User: The target is a peptidase M23 domain-containing protein from a Porticoccaceae bacterium: MLSYKNSKLLYLLLFCLILKNEINADEKCEFYDSQEEEFSAVQVTGKSVVKQKLNSRITFYDKRGEFSGIVSQKANHEGVDLYNSNQKQVDVPIFPASNGEVVYVRLGCESSKQFSENENLRECGAGWGNHIVIKHPSGIYTRYAHLRHDGIFKVVGDQVIQSDIIGLMGNSGRSEERHLHFEIGIFDGVFDSCGPSQSFDKVLDPIDYGI

The starting binder is a nanobody: EVQLLESGGGEVQPGGSLRLSCAASGFTVGSMLMSWYRQAPGKQREWVSTIFLNGSKAYAESVKGRFTISRDNAKNTLYLQMSSLRAEDTAVYYCAAQDWNGGGVVVIRSSSGEYWGQGTLVTVKP

Predicted complex (target, then binder):
Amino acid sequence: MLSYKNSKLLYLLLFCLILKNEINADEKCEFYDSQEEEFSAVQVTGKSVVKQKLNSRITFYDKRGEFSGIVSQKANHEGVDLYNSNQKQVDVPIFPASNGEVVYVRLGCESSKQFSENENLRECGAGWGNHIVIKHPSGIYTRYAHLRHDGIFKVVGDQVIQSDIIGLMGNSGRSEERHLHFEIGIFDGVFDSCGPSQSFDKVLDPIDYGI
Amino acid sequence: EVQLLESGGGEVQPGGSLRLSCAASGFTVGSMLMSWYRQAPGKQREWVSTIFLNGSKAYAESVKGRFTISRDNAKNTLYLQMSSLRAEDTAVYYCAAQDWNGGGVVVIRSSSGEYWGQGTLVTVKP
């Protein structure tokens, strides 16, 4: 009885918020190719500053690549790659590593066939392709890159929980095959929702967070 | 106006079966990502299963092999066939629809394009 009443009230509140938001917003962003996007040097650390247990089930994968960023080098690979080589599984969902708020969404990165090297718009999204950035209550950020162009289900400002589907694995941007590129980082700034893709100030090794 | 209405919940013995339905209006079920979620008392909402636009399906590990998601475009209805039910499957089950964000040109929406039903209770007796 109480659960039913609470659910009904919650939906009424959500409905009112949706209508209010539609009245107040209708901005479009135009993203340019990566030569207009600002790339900053990613500071890579071999030591985690913020400890937090994350949900290790951020996607369905059969091979884990290596995080190769280290302190005081330009990152060759500032995150971990999680591959799904099963071509019978056309849609591979992506979940947040923890509850949080979506703070950046990059769209518009068309790609070629997802089971091979992407040959289209490789510099789109500064090479990340379509991607989502989530800010977590602990103060860390996560990025979910190389998403499929028709598989992005969130907007900036969305509150998400670990069980939410936020996107589909793809090969957009600089990607050699379908996989999720996942980063954890520290960022002492504000993402501009219409701005270029931005690096984290520091990246953290996902293995230290259970991914 | 988008609406999702769940039905088919109820009480069932362990090992039993139920079929949940989610009648959709205001859109066609084949045009959105359609999912089932569940929420047990005192827990966060848990993803159960999704059927994608192209008809492919994904399942949470805890229900794989026991639950089958499907849709009927003619009836504009999403289904969850549940079998081999266990006590830990007791929860309120929610139908959800998600529109996808994007195409070639970025469009910032005022909302996520996410819609939820009211929920239907499934109780698996001890």

Where does it sit?

Expert: Every structure and outcome here is a prediction, not a measurement. The binder's framework covers target F60, F95, I161 and I165, CDR2 meets target D91 and P93, and CDR3 reaches target D150 through K154 and the region around target C29. Numbering is sequential along each chain, not by antibody convention.

User: Binder G102 has no steady contact. Is predicted binding stronger or weaker with G102M?

Expert: About equal, so the parent sequence stays. Methionine rests against target D150 and binder V105 gains target E30, but lost contacts with target R57 and L107 may offset this.

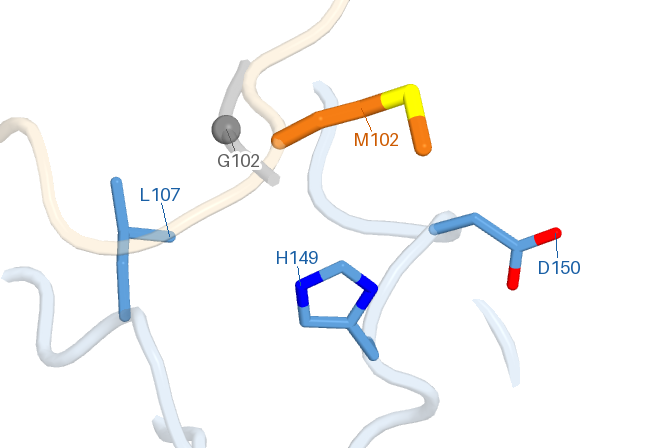
G102M near target H149 and D150, with old side chains gray, new ones orange and target residues blue. Dashes in these pictures mark polar contacts in a single prediction; the discussion ignores those that don't recur across predictions.

User: Binder A58 lies against target P93. Would you keep or drop A58Y?

Expert: Drop it; predicted binding suffers badly. No reliable pose emerges, perhaps because tyrosine is too bulky here.

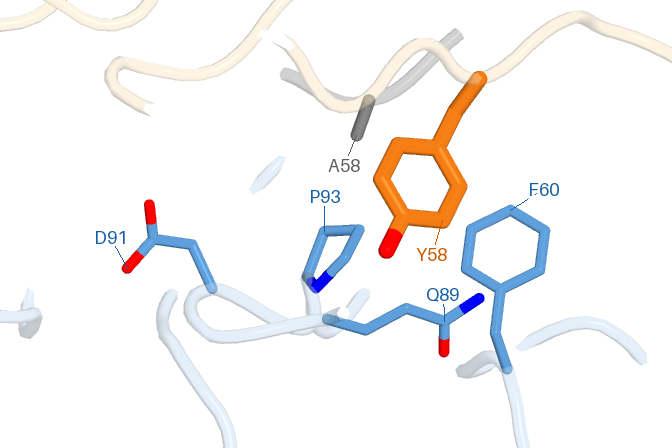
A58Y near target F60, D91 and P93.

User: Binder W100 contacts target D150 and F153. Is binding gained or reduced with W100P?

Expert: Reduced, in the prediction. Proline only grazes both, probably missing the broad indole surface, and contacts with target R57 and L107 disappear.

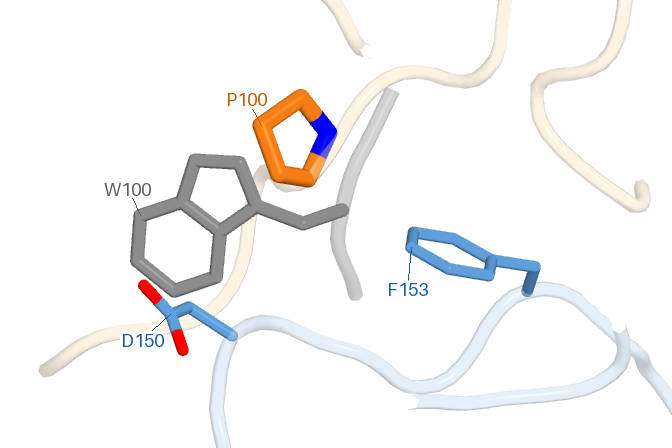
W100P near target D150 and F153, with the old binder overlaid on the new pose.

User: Binder S56 hydrogen-bonds to target D91; binder S110 has no steady partner. Does S56M/S110D make a better binder?

Expert: No, a far worse one is predicted, with no dependable pose. Losing the hydroxyl at 56 may matter, but the mutations aren't separated.

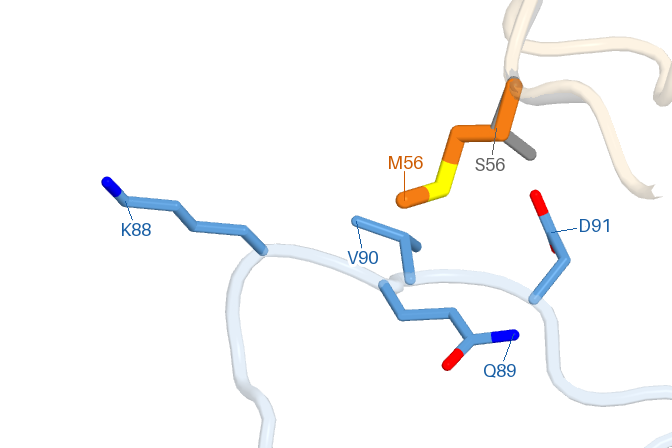
S56M near target V90 and D91, with the mutant overlaid on the earlier pose.

User: Binder F52 rests on target D91, P93 and L168. Does F52H favour or disfavour binding?

Expert: It strongly disfavours modelled binding, leaving the placement uncertain. Smaller, polar histidine may suit the proline and leucine poorly.

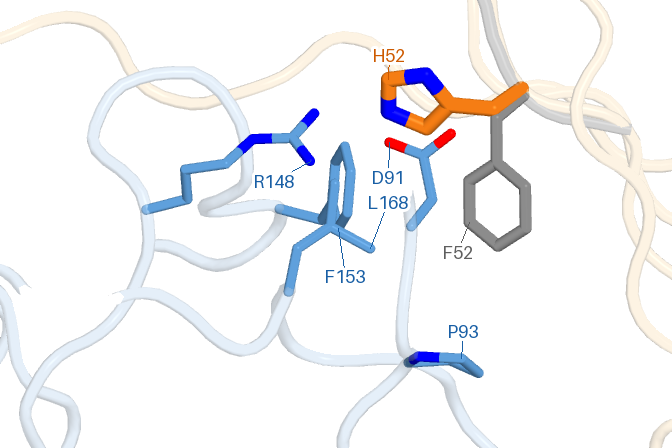
F52H near target D91, P93 and L168, with the mutant overlaid on the earlier pose.

User: Binder V105 has no steady contact; binder I108 touches target E27 and C29, with a backbone hydrogen bond to the former. Stronger or weaker with V105G/I108L?

Expert: Much stronger by prediction, so this becomes the parent sequence. Glycine finds no steady partner, leucine skims target D26, E27 and K28, and binder L33 gains target I165. These contacts hardly explain the gain; CDR3 may settle more comfortably, through either mutation or both.

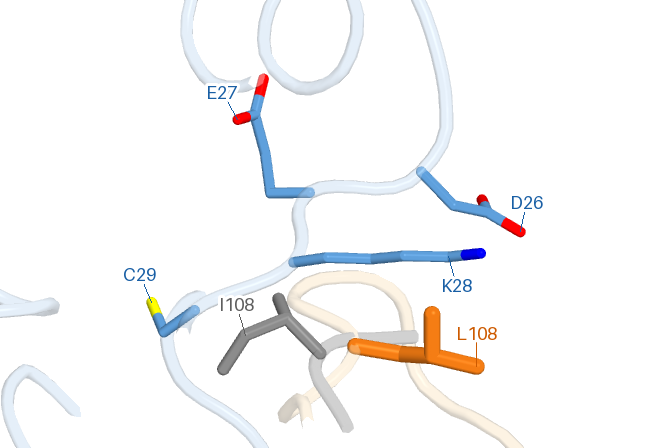
I108L near target D26, E27, K28 and C29.

User: Binder W100 now contacts target H149, D150 and F153; binder R109 brushes target E27 and V155. Keep or drop W100P/R109P?

Expert: Drop it; computed binding falls sharply. Both prolines make only faint contact and the pose shifts. Binder A58 meets target P93, but binder L33 loses target I165, and binder N101 loses its hydrogen bonds to target I152 and K154. Two prolines may overconstrain the loop.

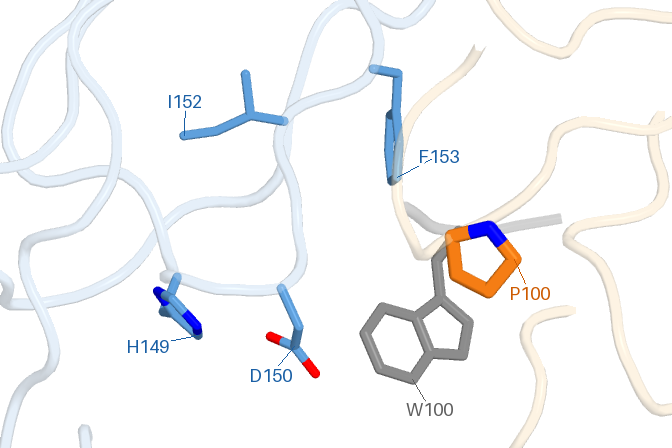
W100P near target H149, D150, I152 and F153.

User: Binder F52 still covers target D91, P93 and L168, while binder S111 grazes target V155. Is binding gained or reduced with F52Y/S111I?

Expert: Predicted binding is greatly reduced, with no trustworthy pose. The added hydroxyl may fit poorly, though the isoleucine could also be responsible.

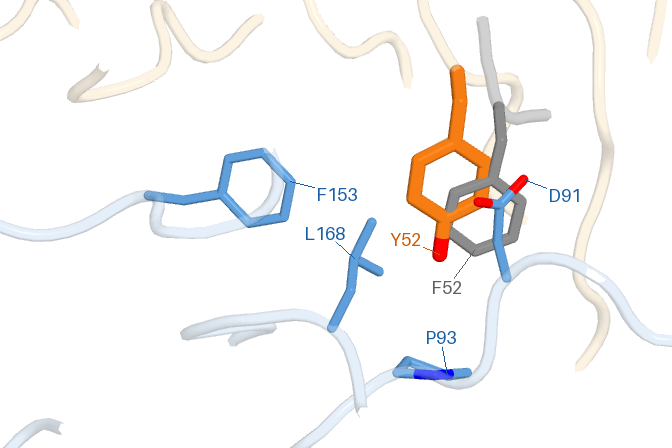
F52Y near target D91, P93 and L168.

User: Binder N54 and S110 hydrogen-bond to target D91 and D26, respectively. Does N54K/S110M make a better binder?

Expert: No, a worse one is expected. Lysine finds no steady partner despite the nearby acid, and methionine just brushes target V155. Losing either hydrogen bond could explain it.

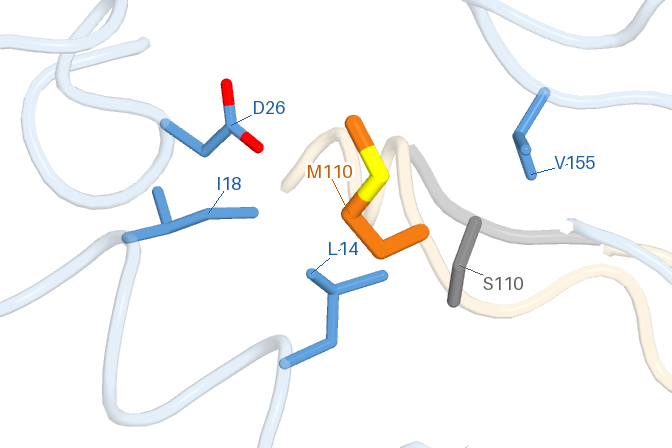
S110M near target D26 and V155.

User: Binder Q98 hydrogen-bonds to target I165's backbone; binder V107 skims target E27, K28, C29 and L107. Does Q98H/V107A favour binding?

Expert: It heavily disfavours predicted binding, and no convincing pose remains. Histidine may miss the bond that glutamine reaches, or alanine may undersupport the loop.

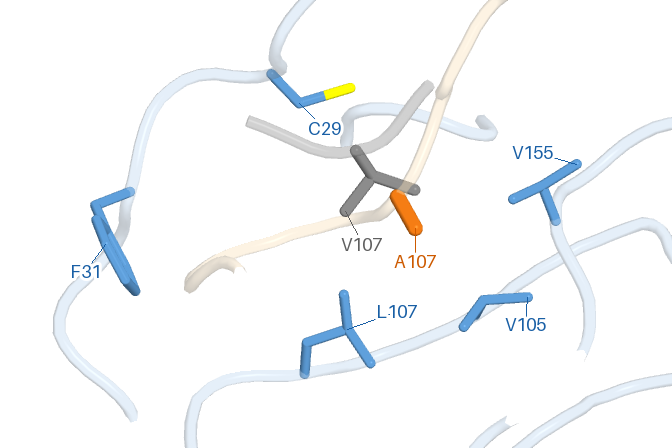
V107A near target C29, F31 and L107.

User: Binder N54 hydrogen-bonds to target D91. Stronger or weaker with N54S?

Expert: Stronger, as modelled, so N54S joins the parent sequence. Serine keeps that bond, and its shorter side chain may form it with less strain.

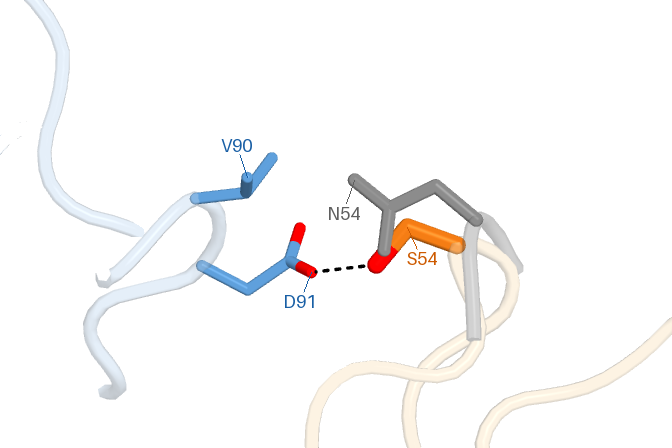
N54S near target V90 and D91.

User: Binder F52 sits against target D91, P93 and L168; binder R109 now lacks steady contact. Keep or drop F52M/R109Y?

Expert: Drop it; expected binding suffers greatly, and the pose is unreliable. Flexible methionine may be a poor substitute for a flat ring, though the tyrosine's share is unknown.

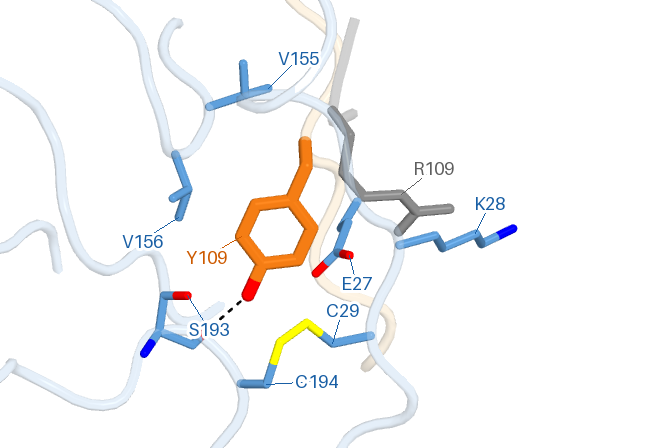
R109Y near target E27, C29 and V155.

User: Binder V106 grazes target D26 and K28. Is binding gained or reduced with V106F?

Expert: Neither; the prediction is about unchanged, so the parent sequence stays. Phenylalanine meets target F31, apparently to little benefit.

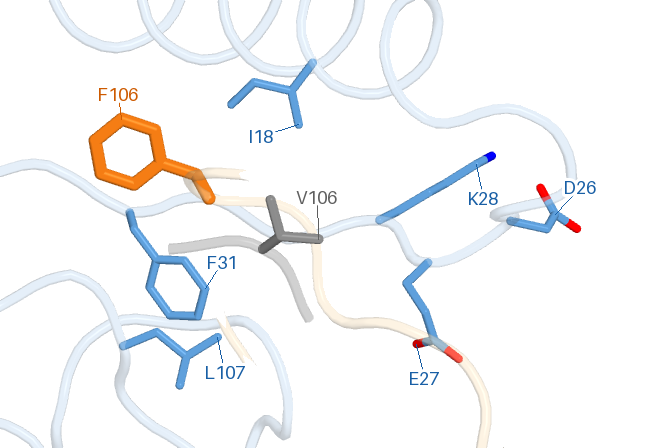
V106F near target D26, K28 and F31.

User: Binder W100 covers target H149, D150 and F153, while binder V106 skims target D26 and K28. Does W100P/V106F make a better binder?

Expert: No, it's predicted to be much the same. The pose shifts, proline brushes target D150 through F153, phenylalanine reaches target F31, and binder N101 loses both hydrogen bonds. The contacts don't explain this tolerance.

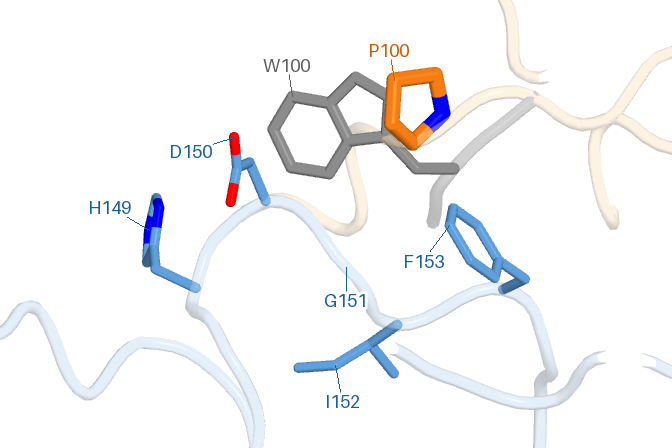
W100P near target H149 through F153.

User: Binder S56 hydrogen-bonds to target D91, and binder V106 still grazes target D26 and K28. Does S56K/V106N favour or disfavour binding?

Expert: It disfavours computed binding. Lysine lies against target V90 and asparagine against target F31. Binder Y37 and L108 gain hydrogen bonds to the backbones of target I165 and E27, and that leucine meets target V105. Losing the serine's bond may outweigh these additions.

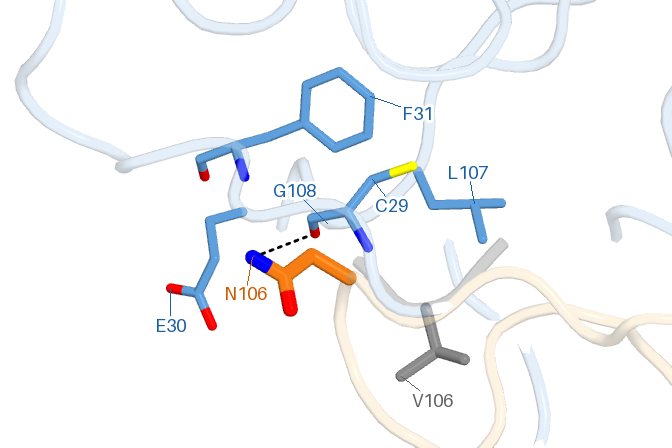
V106N near target F31 and L107, with the old binder overlaid on the new pose.

User: Binder W100 still contacts target H149, D150 and F153. Stronger or weaker with W100P alone on this parent sequence?

Expert: Neither; predicted binding is about equal, so tryptophan stays. Proline lightly touches target D150, I152 and F153, and binder N101 again loses its hydrogen bonds. V106F thus isn't needed for the tolerance. Since W100P hurts the starting design, its cost seems to depend on the surrounding sequence.

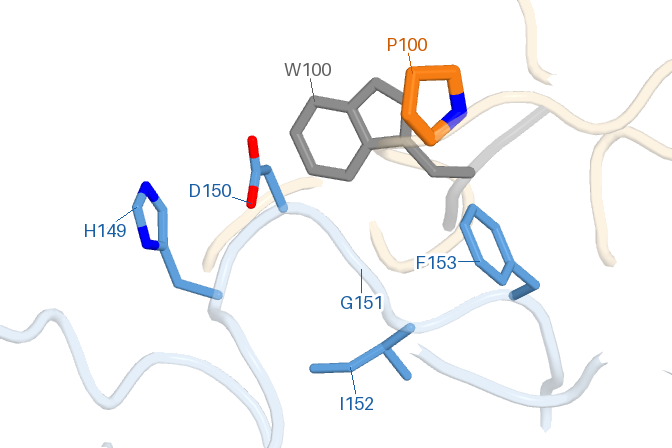
W100P near target D150, I152 and F153.

User: Binder L108 brushes target V155; binder R109 has no steady partner. Keep or drop L108M/R109Q?

Expert: Either way; modelled binding hardly shifts, and the parent sequence stays. Methionine meets target C29 and glutamine grazes target D26 and V155, contacts that probably contribute little.

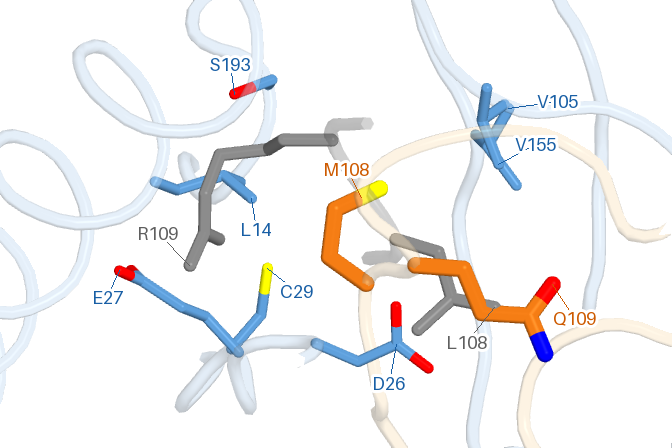
L108M/R109Q near target D26, C29 and V155, with the old binder overlaid on the new pose.

User: Which design is best overall?

Expert: N54S/V105G/I108L, with a confidently modelled interface and far better predicted binding than the start: EVQLLESGGGEVQPGGSLRLSCAASGFTVGSMLMSWYRQAPGKQREWVSTIFLSGSKAYAESVKGRFTISRDNAKNTLYLQMSSLRAEDTAVYYCAAQDWNGGGGVVLRSSSGEYWGQGTLVTVKP

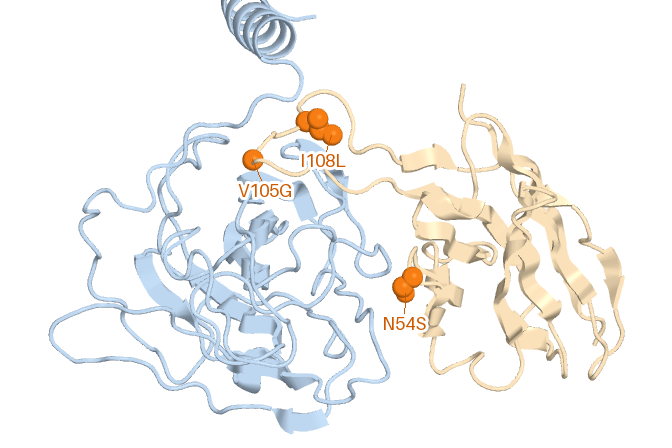
The final complex, with the target pale blue, the binder pale orange and side chains that differ from the start as orange spheres.

User: What does this target want from a binder?

Expert: The predictions favour small hydrogen-bonding side chains at binder 54 and 56, facing target D91, and phenylalanine at binder 52, over target P93 and L168. They argue against lysine at 54 or 56, tyrosine at 58, and replacing binder F52 or Q98, which bonds to target I165's backbone. Of those setbacks, only A58Y and F52H are single mutations.

Binder L33, W47 and T50 cover the hydrophobic patch around target I165, while binder R45 and E114 form salt bridges with target D164 and K154. No mutant tests these positions.

In the binder's CDR3, the predictions favour G105 together with L108 and disfavour paired prolines at 100 and 109. Binder W100 and N101 line the stretch from target H149 to K154, although the tryptophan ring and the asparagine's hydrogen bonds look dispensable in the final design. Extra contact with target F31 or C29 brings no predicted gain.